The target is bacterial adenylate kinase.

Target sequence: MRIVLLGPPGAGKGTQAQKLAEKLGIPQISTGDLFRYNISNGTELGLEAKKYLDAGDLVPATLTNALVDDRLDDEDAAAGFILDGYPRSVEQAKALDEMLKKRDLSLDAVLEFRVPEEELVSRLKGRGRDDDTEDVIRNRFRVYRDETAPLLDYYSADLKTVDAVGELDEVFARALKALGR

Starting minibinder sequence: QLPPPGGKLTRRERRRLEALYLSVLGEFLEVYDEFEEQEDVSSDGATRAQIAANYDPFRADYVARLSKIETLLAQ

Folding the sequences together gives this model.
């Protein structure tokens, strides 16, 4: 099973990705882990990415795409995977489609973890951090919507919406049900 | 707790430095992810400049720490 996860900051997407990966017996693939593995092992792609990170530049989408493409060739990803944090744009989503097509593969689902804005404000504001003002939190939600809206449209045929309000195990059960499991 | 420069690393010292490198790199990548998110959606040049200015001291610190560990591991 080949899955993309979408969800706003604070939705618990990363934790759900780990639980789904364990349950389904497939790897979780996050861009952060790809950077860390490749940089620490000194791979050609990792060294290139590090140049951007060290300079304070954004890593180009083409380089991130290449890291994902390389990871999809690993044997543990052959039966499926869960992508977390990629794609983040329609450009990356199109690149992922080409990666899958050349392997005669396709996505099985795109899971969107939905949390109402007021629930995110409540969760994050209650942490007691000085930089977690309501205005900052609401802006992060708006940013997520603006970034994700084109992706949701692009993936509309494969999209499955998961209500991410509730206990961790309740949300996990909804995610499994959305996948037909 | 870094070993002295210029000496050979013991196996234990090397493993400790490698673990420290991964830890520092992980922290750096979390900060980078927050920076990337804010930069990607900023529509205002002044706001983008402020985001970059807030990020740069953290980036500079992590890069310096990683570089020091890399130098020790290369011995």
């Amino acid at each position: 099973m080949r899955i993309v996860l979408l969800g706003p900051p604070g939705a618990g997407k990363g934790t759900q990705a780990q639980k789904l990966a364990e349950k389904l017996g497939i790897p979780q693939i996050s861009t952060g882990d790809l950077f860390r593995y490749n940089i620490s092992n000194g791979t050609e792609l990792g060294l290139e990415a590090k140049k951007y990170l060290d300079a304070g530049d954004l890593v180009p989408a083409t380089l991130t795409n290449a890291l994902v493409d390389d990871r999809l060739d690993d044997e543990d990803a052959a039966a499926g995977f869960i992508l977390d944090g990629y794609p983040r744009s329609v450009e990356q989503a199109k690149a992922l489609d080409e990666m899958l097509k050349k392997r005669d593969l396709s996505l099985d689902a795109v899971l969107e973890f939905r949390v109402p804005e007021e629930e995110l404000v409540s969760r994050l504001k209650g942490r007691g951090r000085d930089d977690d003002t309501e205005d900052v939190i609401r802006n992060r939600f708006r940013v997520y919507r603006d970034e994700t809206a084109p992706l949701l449209d692009y993936y509309s045929a494969d999209l499955k919406t998961v209500d991410a309000v509730g206990e961790l195990d309740e949300v996990f059960a909804r995610a499994l049900k959305a996948l037909g499991r | 707790q870094l070993p002295p420069p210029g000496g050979k690393l013991t196996r234990r010292e090397r493993r400790r430095l490698e673990a420290l490198y991964l830890s520092v790199l992980g922290e750096f990548l979390e900060v980078y992810d927050e920076f990337e998110e804010q930069e990607d959606v900023s529509s205002d040049g002044a706001t983008r400049a402020q985001i970059a200015a807030n990020y740069d001291p953290f980036r500079a610190d992590y890069v310096a720490r990683l570089s020091k560990i890399e130098t020790l591991l290369a011995q």

Every structure and binding outcome here comes from a computed prediction, not a measurement.

## Isoleucine at position 25

The starting design is the first template, the best design so far against which a variant is compared. Its L25, in helix 1, rests against target R36 and I39. What does L25I do?

Predicted affinity decreases, and the variant cannot be placed reliably on the target. Isoleucine is just as large and hydrophobic as leucine but branches closer to the backbone, so shape probably matters here.

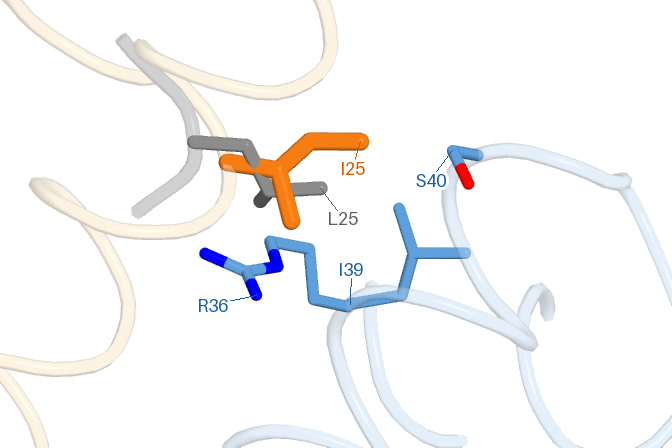
L25I overlaid on the template's pose, with the old side chain in gray, the new one in orange and target R36, I39 and S40 in blue. These views use one predicted model apiece and draw its polar contacts as dashes; only those that persist from model to model count as bonds in the text.

## A hydroxyl at position 28

Binder F28 lays its ring against target L53. How does F28Y, which adds a hydroxyl, compare?

It ranks lower, with no dependable pose to inspect. One possibility is that the polar group is costly to bury beside a leucine.

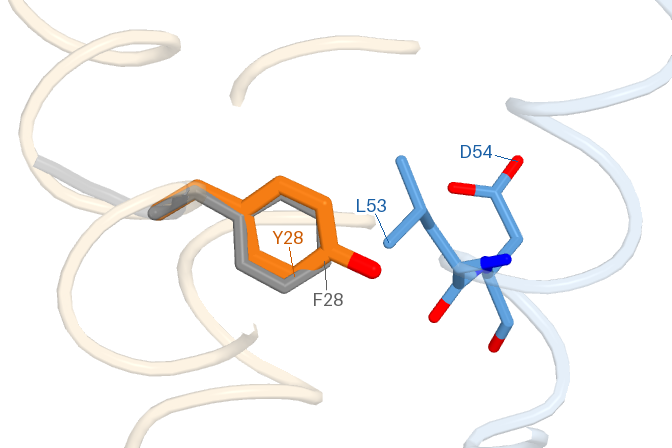
F28Y overlaid on the template's pose, near target L53 and D54.

## An amide at position 70

In helix 2, binder E70 forms a salt bridge with target K50. What happens when E70Q removes its charge?

Predicted affinity is about the same, and the template keeps E70. Binder Q70 hydrogen bonds to target D54 instead. Other contacts shift too: binder Y21 gains a hydrogen bond to D54, while binder R59 loses its bond to that residue's backbone. The gains and losses may roughly cancel.

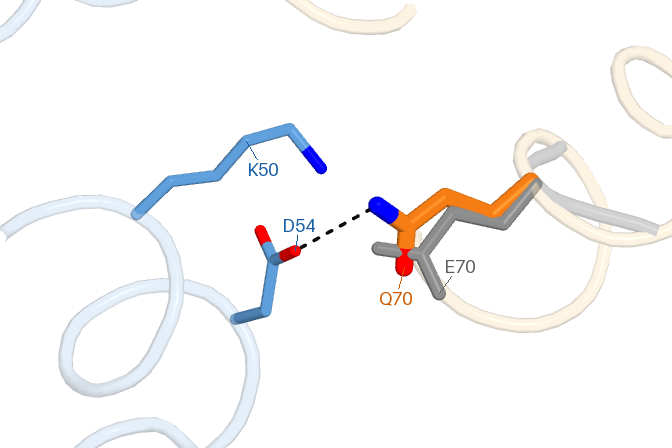
E70Q near target K50 and D54, with the template overlaid on the variant's pose.

## Edits at positions 25, 39 and 63

Binder L25 touches target R36 and I39, binder E39 meets target L58, and binder V63 meets target D54. How does L25S/E39R/V63R fare?

The predicted effect is negative, and the binder's placement becomes uncertain. Replacing two hydrophobic side chains with polar ones could weaken the packing, but no single edit can be blamed.

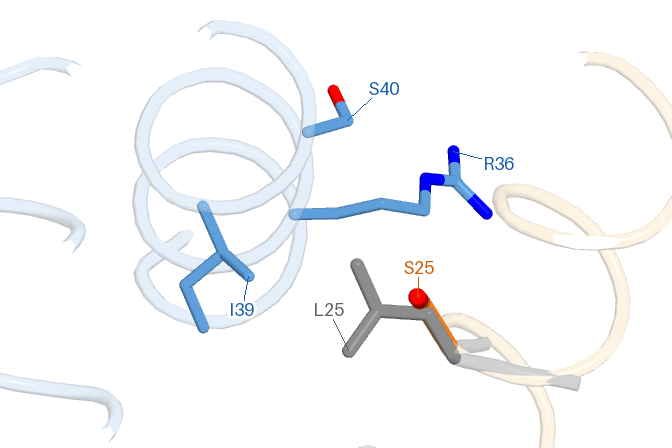
The L25S edit overlaid on the template's pose, beside target R36, I39 and S40.

## Methionine at position 25

L25M offers target R36 and I39 a longer, unbranched side chain in place of leucine. What does that change?

Predicted affinity is lower, and no convincing pose emerges. With isoleucine also ranking below leucine, hydrophobicity alone seems insufficient. The site appears to favor leucine's particular shape.

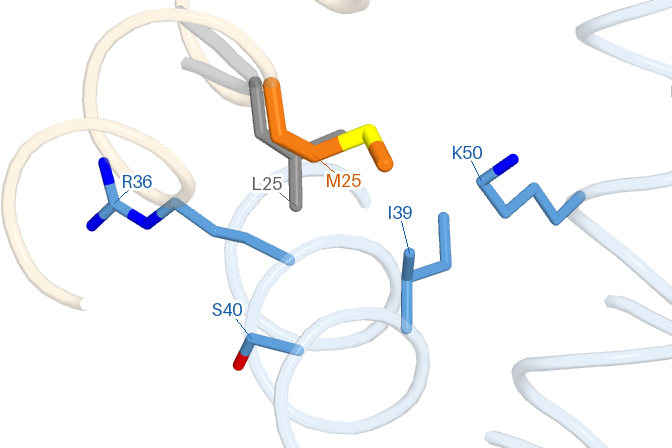
L25M overlaid on the template's pose, with target R36, I39, S40 and K50.

## A ring at position 29

Binder L29, in helix 1, sits among target F35, R36 and L53. What is the effect of L29F?

The variant ranks lower, and its bound arrangement is unresolved. A rigid aromatic ring may be too bulky for the space leucine occupies.

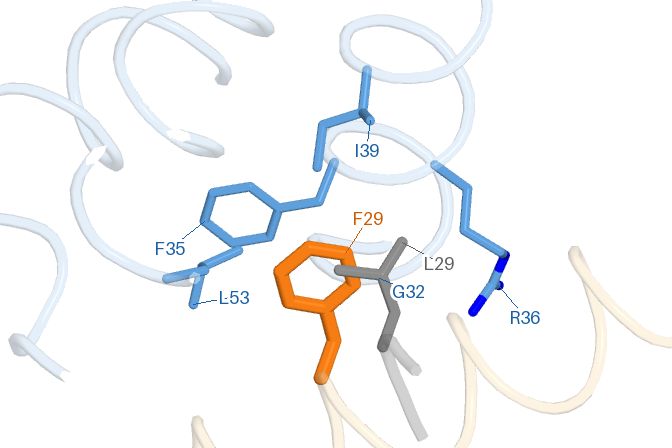
L29F among target G32, F35, R36, I39 and L53.

## A charge reversal at position 37

Farther along helix 1, binder E37 only grazes target R88 and V143. What does E37R do?

Predicted affinity increases greatly, and this variant becomes the template. Binder R37 forms a salt bridge with target E147 and lies against target R88, despite their shared positive charge. Binder V41 also gains contact with target D146. A likely reason for the gain is that an acid near E147 gives way to a side chain that can bond with it.

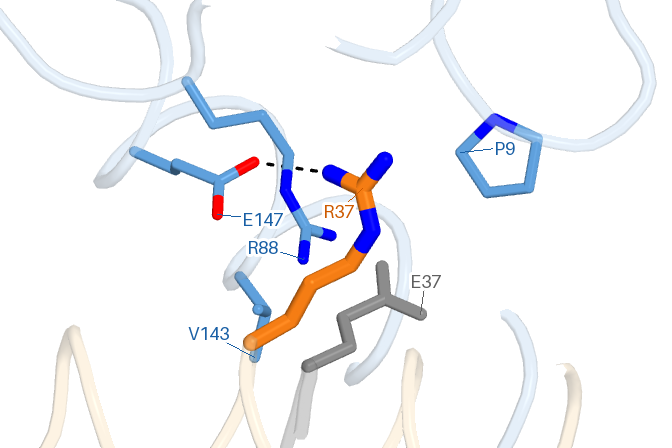
E37R with target P9, R88, V143 and E147.

## Alanine at position 63

Binder V63 leans on target D54 from helix 2. How does trimming it with V63A affect the design?

Predicted affinity is far lower, and the binder has no reliable placement. Alanine may be too short to support helix 2 against this part of the target.

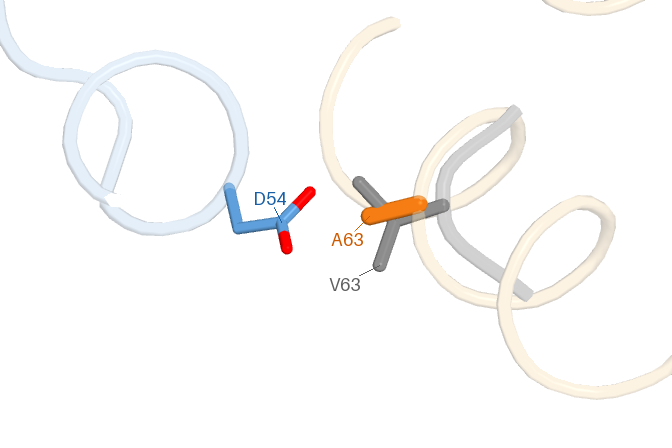
V63A beside target D54.

## Glycine at position 40

Near the end of helix 1, binder D40 lies close to another acid, target E147. What follows from D40G?

The predicted effect is positive, and the edit joins the template. Binder G40 makes no lasting contact with the target, so the benefit probably comes from relieving repulsion between negative charges.

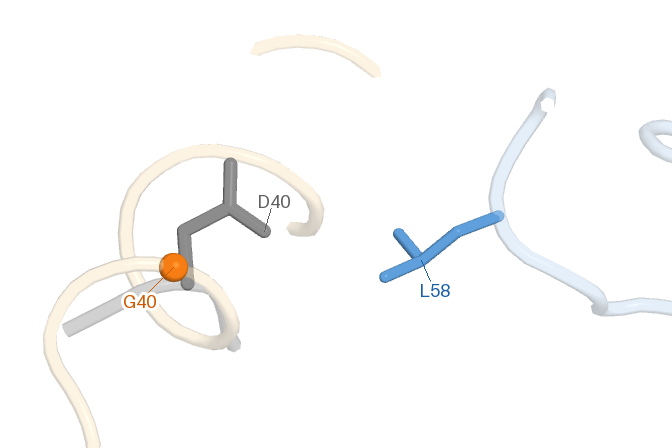
D40G shown with target L58.

## Arginine at position 52

Binder A52, in helix 2, has no consistent partner on the target. Does A52R make a difference?

It ranks higher and is carried forward. Binder R52 hydrogen bonds to the backbone of G56 in a target loop. Arginine's length presumably lets it donate a bond across a gap that alanine leaves open.

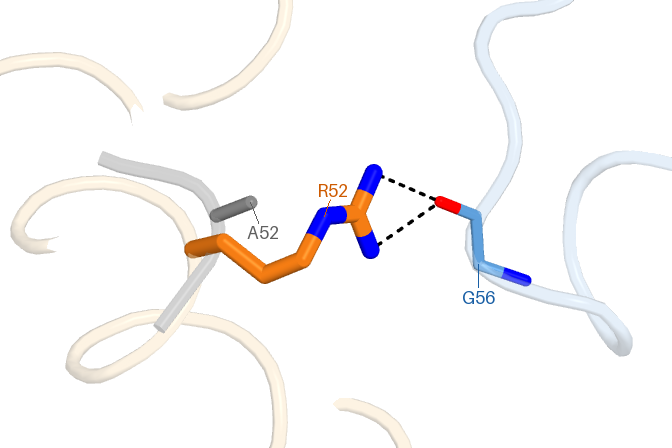
A52R beside target G56.

## Serine at position 37

Binder R37 touches target R88 and V143 and forms a salt bridge with target E147. What happens with the much smaller side chain of R37S?

Predicted affinity is essentially unchanged, so the template stays as it is. Binder S37 hydrogen bonds to both R88 and E147. This suggests that the earlier gain does not require a positive charge, and owes more to replacing glutamate with a compatible polar group.

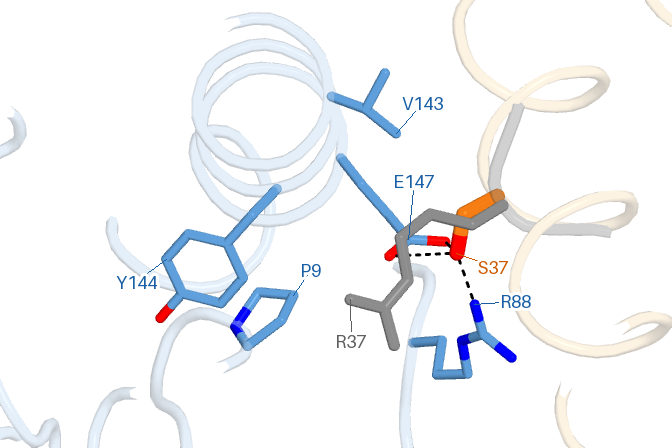
R37S with target P9, R88, V143, Y144 and E147.

## Edits at positions 25, 28 and 39

Binder L25 contacts target R36 and I39, binder F28 contacts target L53, and binder E39 just brushes target L58. Where does L25D/F28W/E39W rank?

It ranks far lower, without a trustworthy pose. A charge at a hydrophobic position and two bulky rings are all plausible causes, and their effects cannot be separated.

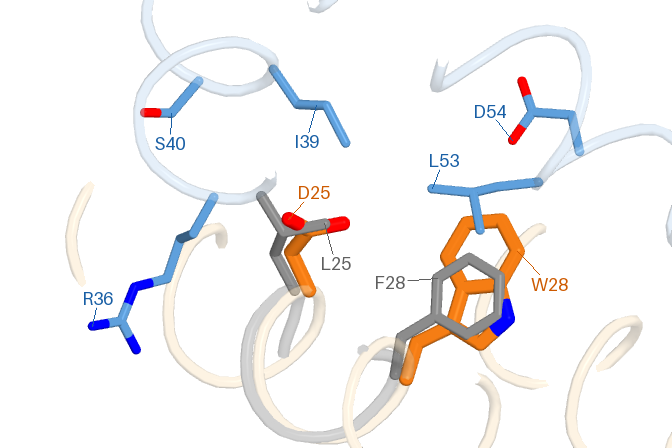
L25D and F28W overlaid on the template's pose, with target R36, I39, S40, L53 and D54.

## Lysine at position 58

Binder F58, in helix 2, makes no sustained contact with the target. Does F58K matter?

The predicted effect is neutral, and the edit is not kept. Binder K58 finds no steady partner either, which probably explains why such a large chemical change counts for so little.

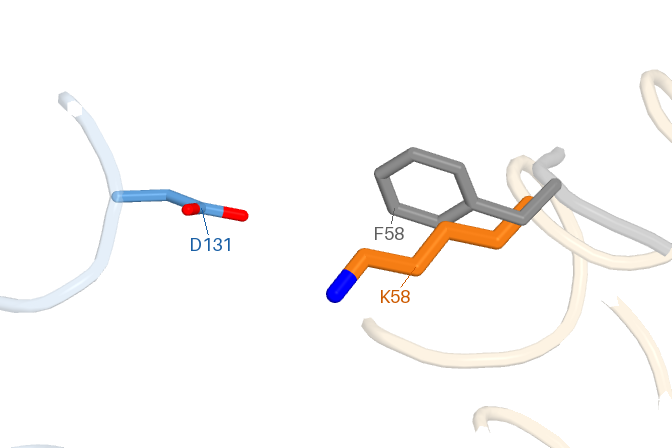
F58K shown with target D131.

## Edits at positions 37, 39 and 40

Binder R37 pairs with target E147, binder E39 lightly touches target L58, and binder G40 has no regular contact. What does R37S/E39M/G40N do?

Predicted affinity increases, and all three edits enter the template. Binder S37 hydrogen bonds to target R88 and E147, binder M39 packs against target L58, and binder N40 rests on and hydrogen bonds to E147. Binder E36 also gains packing against R88.

Methionine suits a leucine neighbor, and asparagine resembles the original aspartate without its repelling charge. Since R37S alone changes little, the gain may come from the other two edits or from the combination.

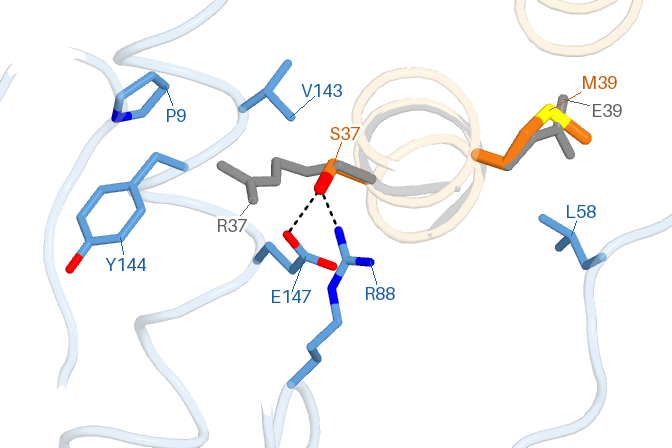
R37S and E39M with target L58, R88, V143 and E147.

## Valine at position 32

Binder Y32, in helix 1, spans target L53, L58 and V59 and hydrogen bonds to the V59 backbone. How does Y32V compare?

Predicted affinity is lower. Of those residues, valine reaches only L53. Binder E36 picks up a hydrogen bond to the V59 backbone but loses its packing against target R88. That rearrangement apparently cannot replace tyrosine's broad ring and hydroxyl.

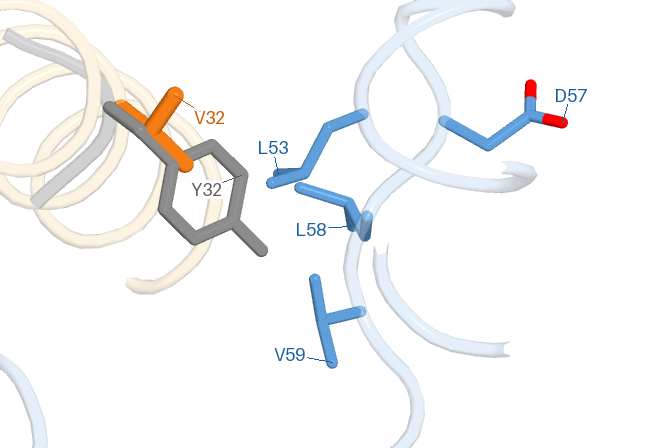
Y32V with target L53, D57, L58 and V59.

## Edits at positions 41, 52 and 59

Binder V41 touches target V143, D146 and E147, and binder R52 bonds to the backbone of target G56. Binder R59 bonds to the backbone of target D54 and lies along target A55 and G56. What comes of V41H/R52A/R59Y?

Predicted affinity decreases sharply. Binder H41 misses V143, A52 makes no stable contact, and Y59 keeps only G56. Binder N40 also lets go of target E147, and binder E36 stops packing on target R88. R52A undoes an earlier gain and probably contributes, but the losses are too widespread to assign to one edit.

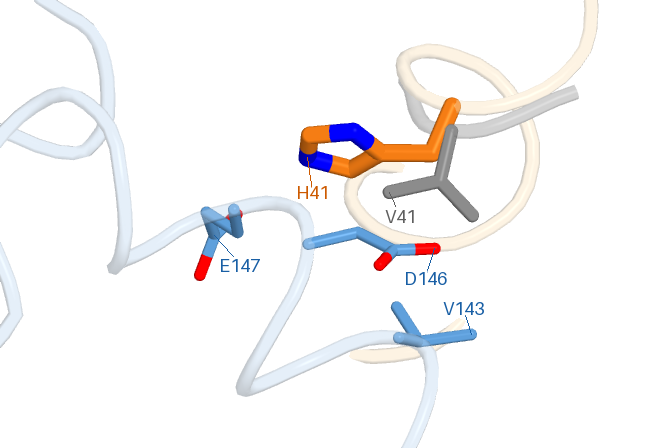
The V41H edit with target V143, D146 and E147.

## Edits at positions 55, 59 and 63

In helix 2, binder Y55 skims target G56, binder R59 engages target D54 through G56, and binder V63 rests on D54. What is the effect of Y55F/R59H/V63L?

The variant ranks about level with the template, which is retained. Binder F55 packs against G56, L63 keeps the D54 contact, and H59 hydrogen bonds to the backbones of target L53, D54 and G56. Elsewhere, binder Y62 gains a bond to D54, while binder L22, M39 and N40 lose packing contacts. These changes may offset each other.

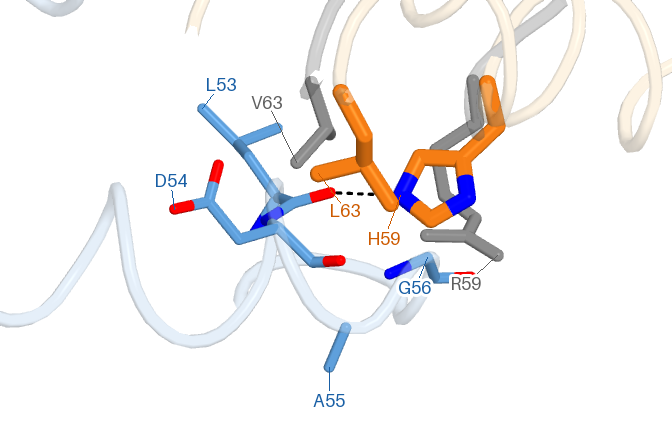
R59H and V63L with target L53, D54, A55 and G56.

## What the target favors

The best design is the template produced by R37S/E39M/G40N. It differs from the start by E37S/E39M/D40N/A52R, and its predicted affinity is far higher.

Final sequence: QLPPPGGKLTRRERRRLEALYLSVLGEFLEVYDEFESQMNVSSDGATRAQIRANYDPFRADYVARLSKIETLLAQ

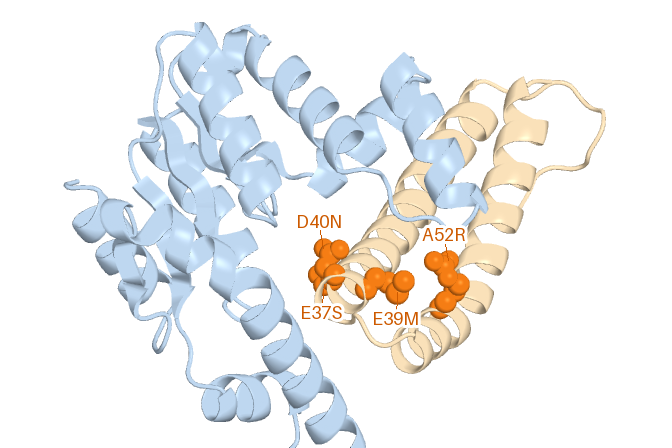
The final complex, with the target in pale blue, the binder in pale orange and the side chains that differ from the start as orange spheres.

The predictions favor a closely fitted hydrophobic face on binder helix 1: leucines at 25 and 29, phenylalanine at 28 and tyrosine at 32. Together these cover target F35, R36, I39, L53, L58 and V59. Every variant that alters this face ranks lower, even when the edit is conservative.

Near target E147, the predictions favor avoiding acids at binder positions 37 and 40. Serine or arginine serves at 37, and glycine or asparagine at 40, with asparagine tested only alongside serine at 37 and methionine at 39. Acids do have a place opposite target R88, where binder D33 and E36 form salt bridges, though neither is varied.

On binder helix 2, the predictions favor hydrogen bond donors that reach the target backbone around D54 to G56, as the arginines at 52 and 59 do. Positions 58 and 70 appear more tolerant, while position 63 seems to need a hydrophobic side chain larger than alanine.